# Tuning a minibinder against a HotDog ACOT-type domain

The target is a bacterial HotDog ACOT-type domain-containing protein.

Target sequence: MEQGRPTAHSRVTLSRIMSAIDVNLYGTVHGGVLMKFVDDVAGASAARHSGGTAVTAAIDEIVFLEPVRVGDLVHAYAQVNWAGSSSMEVGVRVTAERWDAVEPAPIPVATAYLVFVGIDVAGRPRRVPPVLPGDAEDRRRFQEAMIRRDHRLARRTAIQKARAEHDGSDG

Starting binder sequence: EKDAKDVKVEVTKDELSDGEENVYTATVTYGDKSDTLPIVVPADLDFTTEVEVTKDGEVNLIVTESDGEKWLYPQPGVKVN

A model of the two together, with the target as the first chain:
């Protein structure tokens, strides 16, 4: 019998200074670099919650709010908001501190929600502990994660119904 | 004496339940103290609940799923004196 884990248990922060090698054709940090950074911190968060290996199953949403520039100090904050039987929703917030700011203050640059699955040594889905929200903010994030999951499943069902109305090949 | 039998548990299904997993709200009460927690269970499984009271009076809700999985949910808002 295993205990559920508080939301705080899965909190992970990664920080990085963005360099010139990370720049896209527009002179800002490439979105793919930010996506990988997000996936890295989210994976660490999911692994900490699950107590074992976790792999990315989906990116539910990623929103880029502001460009990231060369020299910015970027912080990514991750936590597991919700856990199903083997799946976990990881929320990620990304901030940047501008290299040229007189008095640096964090700017929100991205938010993301990813789905991870805990796996065993054979790569099969493994049961993960439940999330125990520790305060009102953790409970809010739990409820919001359930809403996102519900909408994801509803979209899948609606698309499957539309495909079924075509009766296979086109009938 | 005063132990698990004096702790009340009420479980209600949440509107956020879906076809893959059901969400429930469990309320655990001892006297005038209560604690509330979400429980997520695969939709194809049933479950039962059981109260555990430790030697120190800490209350835990034990959820047993019909496939044999068991999970312990601490109830810090409720303590048996």
């Amino acid at each position: 019998m295993e205990q559920g884990r508080p939301t705080a248990h899965s909190r992970v922060t990664l920080s990085r200074i963005m360099s010139a090698i990370d720049v896209n054709l527009y002179g800002t940090v490439h979105g793919g670099v930010l996506m990988k950074f997000v996936d890295d911190v989210a994976g660490a968060s999911a692994a900490r919650h699950s107590g074992g290996t976790a792999v990315t199953a989906a990116i539910d949403e990623i929103v880029f709010l502001e460009p990231v520039r060369v020299g910015d100090l970027v912080h990514a904050y991750a936590q597991v908001n919700w856990a199903g039987s083997s799946s976990m929703e990881v929320g990620v917030r990304v901030t940047a501190e501008r290299w040229d700011a007189v008095e640096p203050a964090p700017i929100p640059v991205a938010t993301a929600y990813l789905v991870f699955v805990g796996i065993d040594v054979a790569g099969r889905p493994r049961r993960v502990p439940p999330v125990l929200p520790g305060d009102a903010e953790d409970r809010r994030r739990f409820q919001e994660a359930m809403i996102r999951r519900d909408h994801r499943l509803a979209r899948r069902t609606a698309i499957q119904k539309a495909r079924a109305e075509h009766d296979g090949s086109d009938g | 004496e005063k132990d698990a039998k004096d702790v009340k548990v009420e479980v209600t299904k949440d509107e956020l339940s879906d076809g893959e997993e059901n969400v429930y709200t469990a309320t655990v009460t001892y006297g005038d103290k209560s604690d509330t927690l979400p429980i997520v269970v695969p939709a194809d499984l049933d479950f039962t609940t059981e109260v555990e009271v430790t030697k120190d009076g800490e209350v835990n809700l034990i959820v047993t799923e019909s496939d044999g999985e068991k999970w312990l949910y601490p109830q810090p808002g409720v303590k048996v004196n």

Every structure and binding outcome here is a computer prediction, and none is a laboratory measurement.

## Mutant 1: D35E

Q: If D35E is made in the starting binder, our first reference, is predicted binding stronger or weaker?

A: Neither; it is comparable, and the reference stays. Position 35, on the binder's third strand, has no lasting contact with the target as either aspartate or glutamate. The mutation keeps the negative charge and only adds a little reach.

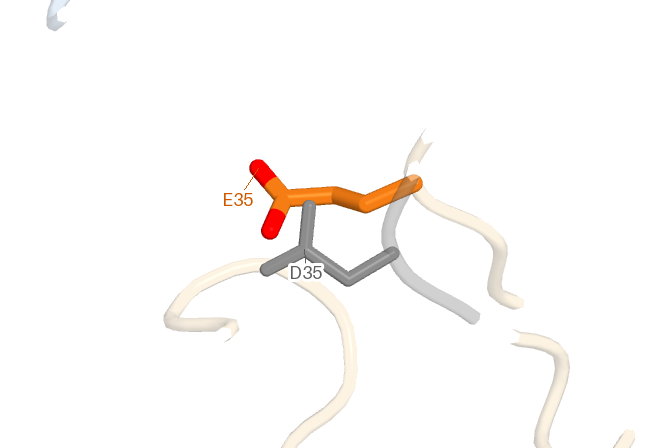
D35E has no target residue near enough to draw; close-ups show old side chains in gray, new ones in orange and target residues in blue. These views use one predicted model apiece and draw its polar contacts as dashes; only those that persist from model to model count as bonds in the text.

## Mutant 2: P74L

Q: Does P74L help or hurt predicted binding?

A: It hurts badly. In the reference, P74 on strand 6 rests against target Q3 and L132. With leucine there, the binder cannot be placed reliably on the target. Proline is compact and restrains the backbone, so a larger, more flexible residue may spoil the fit.

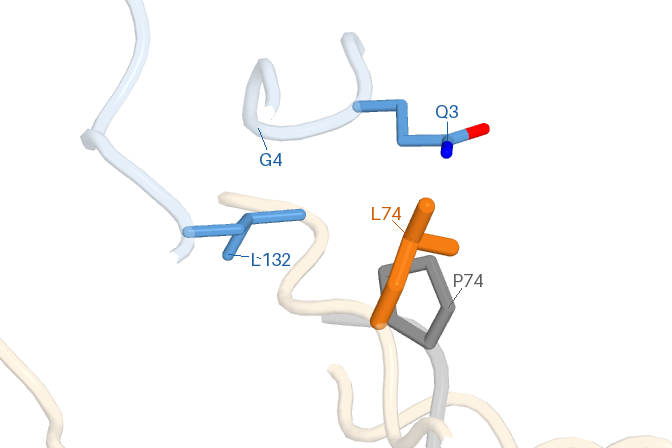
P74L laid onto the reference pose, with target Q3, G4 and L132.

## Mutant 3: E20A

Q: Is the effect of E20A on predicted affinity enhancing, neutral or detrimental?

A: Neutral, so it is not kept. Neither glutamate nor alanine at this loop position holds on to the target. Binder P42 gains a contact with target S85, without evident benefit.

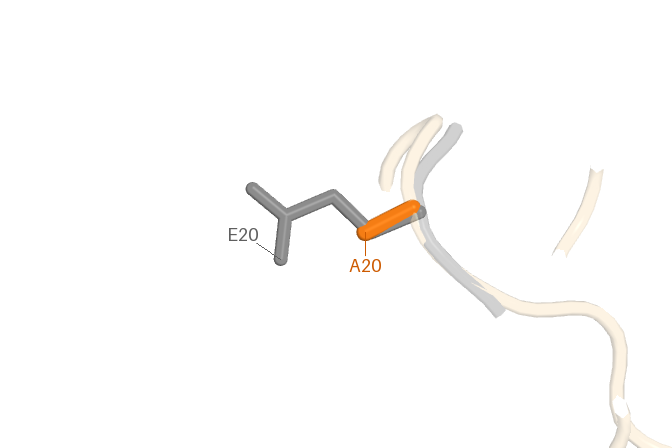
E20A, with the old binder laid onto the new pose and no target residue near enough to draw.

## Mutant 4: E21K

Q: With E21K, is the binder expected to become less sticky toward the target?

A: Yes, far less sticky in the prediction. E21, on strand 2, lies against target G84, hydrogen bonds to the backbone of target S85 and forms a salt bridge with target R149. The lysine mutant has no dependable bound arrangement. Reversing the charge probably turns attraction to that arginine into repulsion.

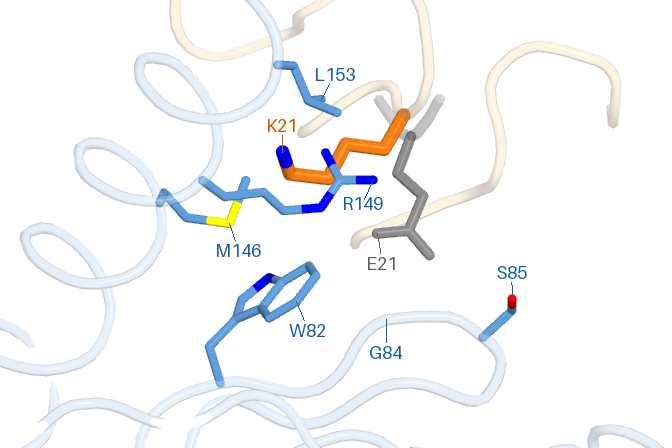
E21K laid onto the reference pose, with target residues including G84, S85 and R149.

## Mutant 5: K70M

Q: Would K70M give a stronger or weaker binder in the model?

A: Much weaker, as modelled. K70 on strand 6 touches target M1, and with methionine the binder's placement becomes uncertain. That contact does not explain the loss, since two methionines could in principle sit together well. Perhaps this position prefers a side chain with a water-friendly tip.

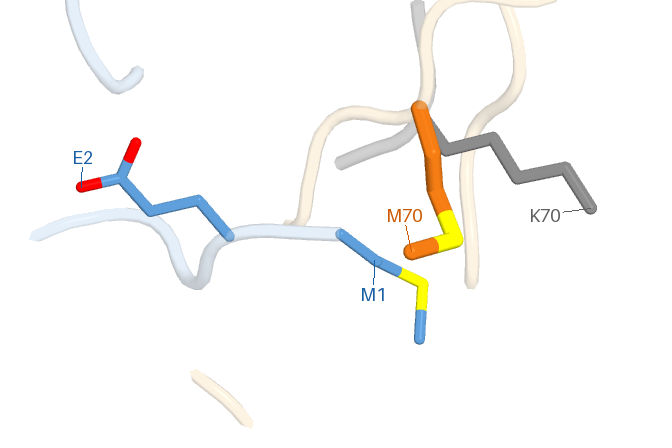
K70M laid onto the reference pose, with target M1 and E2.

## Mutant 6: E20I

Q: Is E20I predicted to help or hurt?

A: Neither, and the starting design remains the reference. The branched, hydrophobic isoleucine finds no stable partner, just like the glutamate it replaces in this loop. Target S85 gains a hydrogen bond with binder E21 and a contact with binder P42, but extra contacts do not always improve a design.

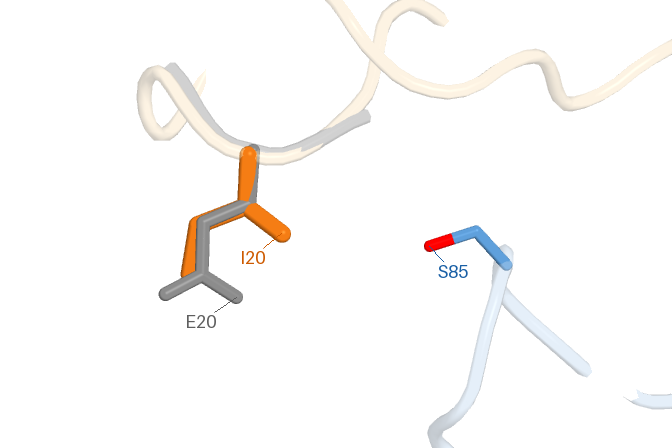
E20I near target S85, with the old binder laid onto the new pose.

## Mutant 7: S17A

Q: How would you classify the effect of S17A on computed affinity: enhancing, neutral or detrimental?

A: Enhancing, and this mutant becomes the reference. The loop serine makes no persistent contact, whereas alanine nestles against D150 and L153 on the target's helix and makes backbone hydrogen bonds to target R149 and D150. Binder E21 adds a backbone hydrogen bond to target R149, while binder D18 eases away from target L153.

A small nonpolar methyl group plausibly lets the loop come close enough to the helix for its backbone to take part.

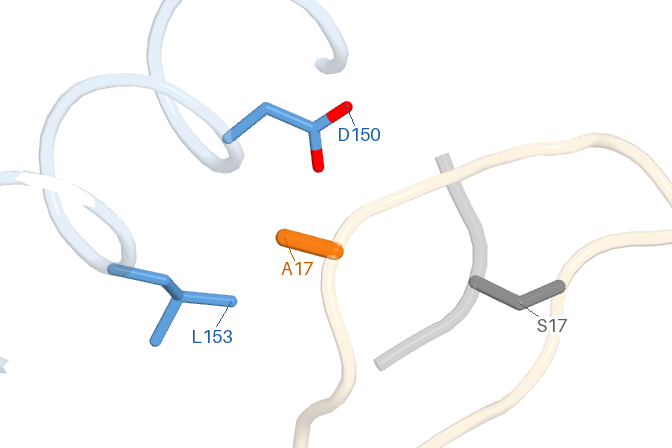
S17A beside target D150 and L153, with the old binder laid onto the new pose.

## Mutant 8: V23I, P38L and L72E

Q: With V23I, P38L and L72E together, does the modelled binder become less sticky?

A: Yes, it is predicted to be much less sticky, and no convincing complex emerges. In the reference, V23 on strand 2 grazes target W82, F142 and M146, and P38 on strand 3 meets target P133 and F142. L72 on strand 6 sits against target M1 and Q3 while pairing its backbone with target E2 and G4.

Glutamate at 72 could disturb that pairing, or the larger residues at 23 and 38 could crowd the interface. The three effects cannot be separated.

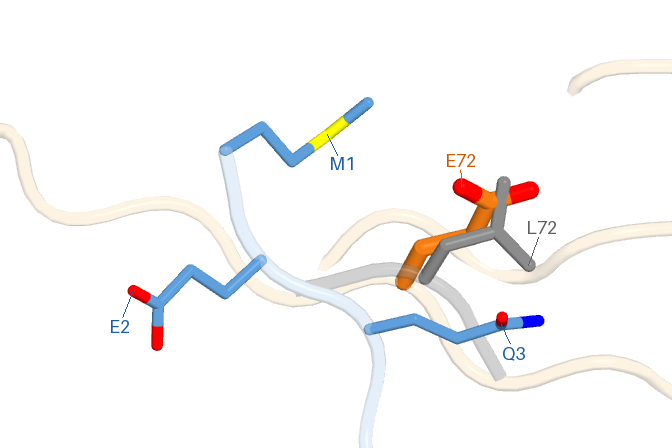
L72E with target M1, E2 and Q3.

## Mutant 9: A17L

Q: If A17L is made, should we expect a stronger or weaker binder?

A: Weaker, by prediction, so alanine stays. A17 holds the binder's loop against target R149, D150 and L153, but the leucine mutant cannot be positioned with any certainty. Both side chains are nonpolar, which suggests that leucine is too large for this close approach.

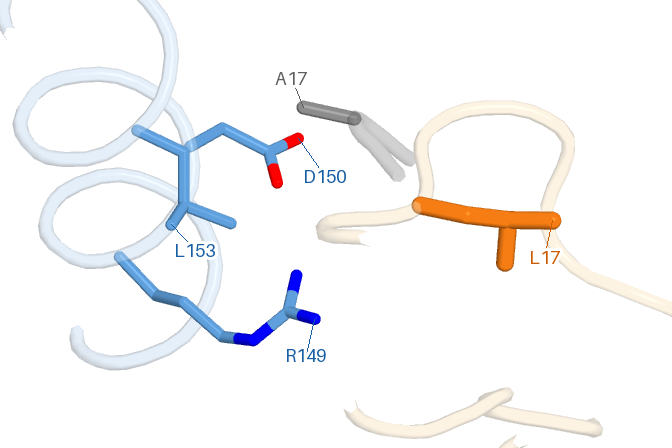
A17L laid onto the reference pose, with target R149, D150 and L153.

## Mutant 10: A17N, G19A and Y73L

Q: Do A17N, G19A and Y73L together help or hurt computed binding?

A: They hurt. In the binder's loop, N17 loses alanine's contacts with target R149, D150 and L153, and A19 loses glycine's faint touch on R149 and L153. On strand 6, L73 still meets target P130 and L132, as tyrosine does. Binder E21 loses its contact with target W82 and its backbone hydrogen bond to R149, and binder P38 parts from target P133.

The loop mutations look the likelier cause, though none of the three is tested alone.

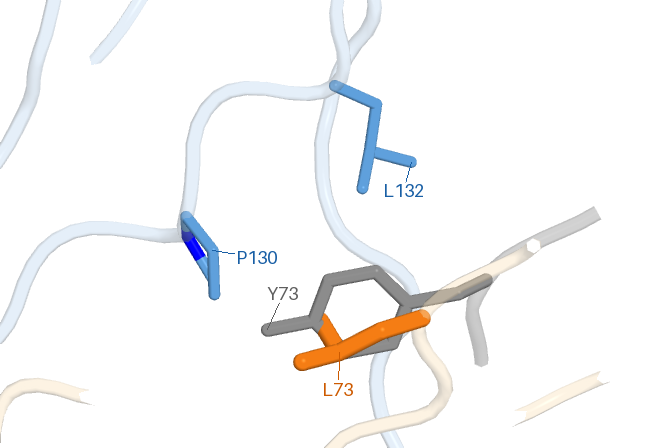
Y73L with target P130 and L132.

## Mutant 11: D18T

Q: Is D18T enhancing, neutral or detrimental for predicted affinity?

A: Enhancing, and it joins S17A in the reference. D18 only skims target L153, while threonine at this loop position settles against target R149. Binder E20 gains a salt bridge with that arginine, and binder L16 and W71 reach target I147 and V128, respectively. In exchange, binder A17 lets go of target D150, and binder E21 loses its backbone hydrogen bond to R149.

Threonine offers a methyl group for packing and removes a negative charge near target D150, either of which may help seat the loop.

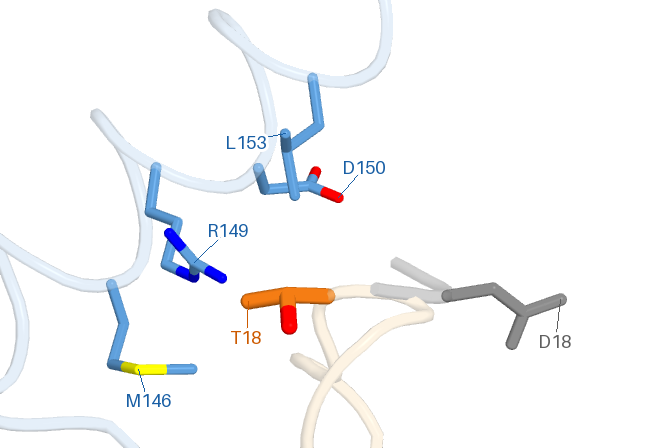
D18T with target M146, R149, D150 and L153, the old binder laid onto the new pose.

## Mutant 12: L16P, I62L and E69Q

Q: With L16P, I62L and E69Q, is the binder predicted to become less sticky?

A: Yes, less sticky in the model. Loop residue L16 lies along target M146, I147 and D150, and proline keeps none of those contacts. Position 62 on strand 5 touches target M1 with either side chain. On strand 6, E69 leans on target R127, whereas neutral Q69 only brushes it.

Losing the leucine is a plausible cause, but giving up a negative charge beside an arginine may also matter.

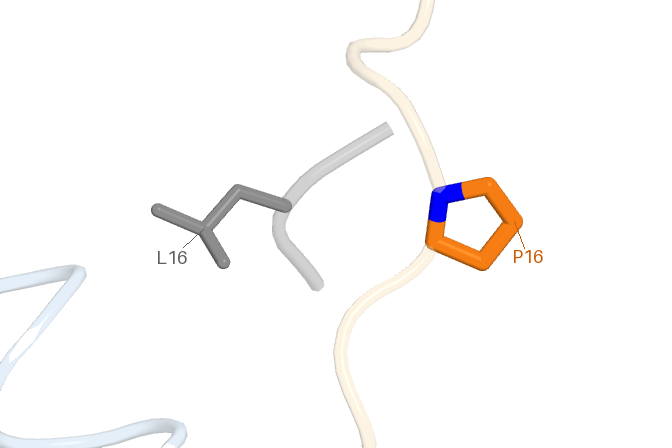
L16P, with the old binder laid onto the new pose and no target residue near enough to draw.

## Mutant 13: L37Q, E65L and Q75F

Q: If L37Q, E65L and Q75F are made, is modelled binding stronger or weaker?

A: Stronger, as modelled, and all three enter the reference. Position 37 on strand 3 keeps its contact with target L132. Position 65 on strand 5 gives up its salt bridge with target R127, and loop position 75 has no regular partner before or after.

Elsewhere, binder L16 trades target I147 for Q143, binder T18 gains target D150, binder E21 shifts its packing from target G84 to R149, and binder W71 leaves target R127. This reshuffling does not clearly explain the gain, and no single mutation can take the credit.

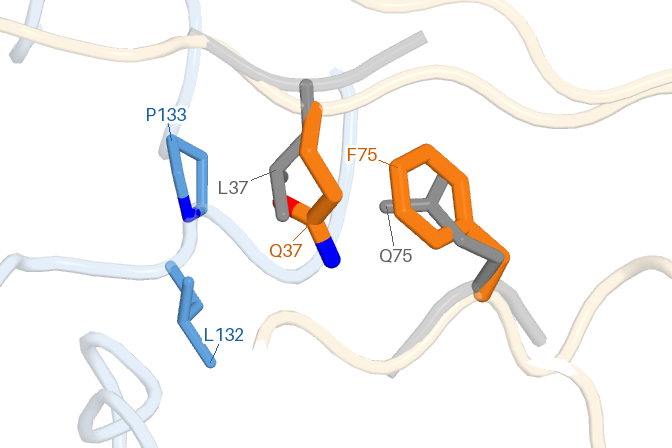
L37Q and Q75F with target L132 and P133.

## Mutant 14: D67N, Y73R and P74A

Q: Does combining D67N, Y73R and P74A help or hurt predicted binding?

A: It hurts greatly, leaving no trustworthy model of the complex. In the reference, loop residue D67 forms a salt bridge with target R127. On strand 6, Y73 covers target P130 and L132, and P74 meets target Q3 and L132.

The mutant neutralizes an acid, brings a positive charge to a nonpolar patch and removes a rigid proline. Any of these could contribute.

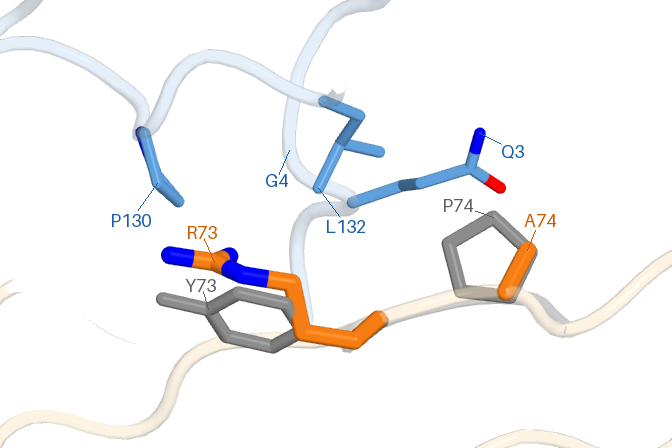
Y73R and P74A laid onto the reference pose, with target Q3, G4, P130 and L132.

## Mutant 15: K70E

Q: Would you class K70E as enhancing, neutral or detrimental for computed affinity?

A: Neutral, so the reference keeps lysine. Glutamate on strand 6 touches target M1 just as lysine does, so the positive charge appears dispensable. Set beside K70M, this hints that a long side chain with either charge suits the position, although the two mutations are made on different references.

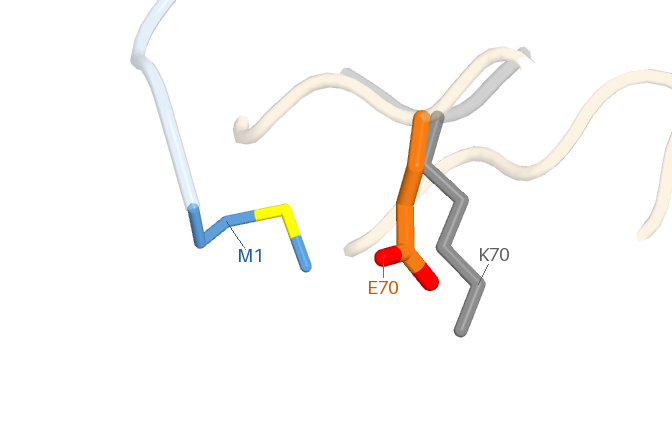
K70E with target M1.

## What this target wants

The best design is mutant 13, which carries S17A, D18T, L37Q, E65L and Q75F and is predicted to bind far better than the start.

Final binder sequence: EKDAKDVKVEVTKDELATGEENVYTATVTYGDKSDTQPIVVPADLDFTTEVEVTKDGEVNLIVTLSDGEKWLYPFPGVKVN

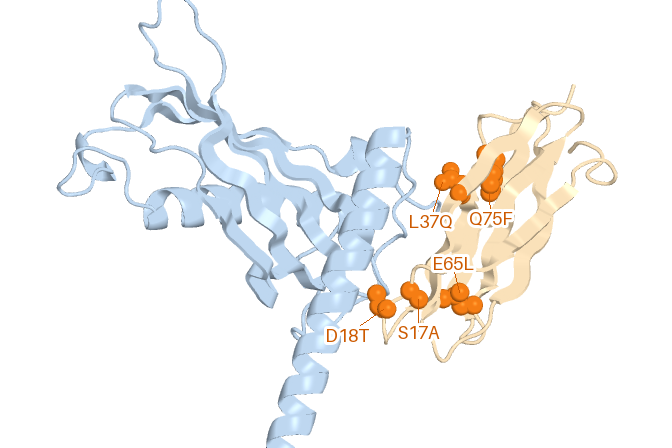
The final complex, with the target in pale blue, the binder in pale orange and side chains that differ from the start as orange spheres.

Along the target's helix, the predictions favor a close-fitting binder loop, with hydrophobic L16 against target M146, a small alanine at 17 and threonine at 18. Binder E20 and E21 both form salt bridges with target R149. E21 appears the more important, since position 20 tolerates substitution in the starting design. Nonpolar binder residues V23, P38 and V40 cover the patch formed by target W82, P133, F142 and M146.

At the target's N-terminus and neighboring loop, the predictions favor keeping binder W71, L72, Y73 and P74. L72 pairs its backbone with target E2 and G4, while the three ring-bearing residues lie over target Q3, V128 to P130 and L132. Position 70 accepts either charge. Acidic binder residues D67 and E69 engage target R127, and the design can do without the salt bridge from 65.

The predictions disfavor lysine at binder position 21, bulk at 17, methionine at 70 and leucine at 74. Proline at 16 and charged residues at 72 or 73 also look risky, though they are only seen alongside other mutations.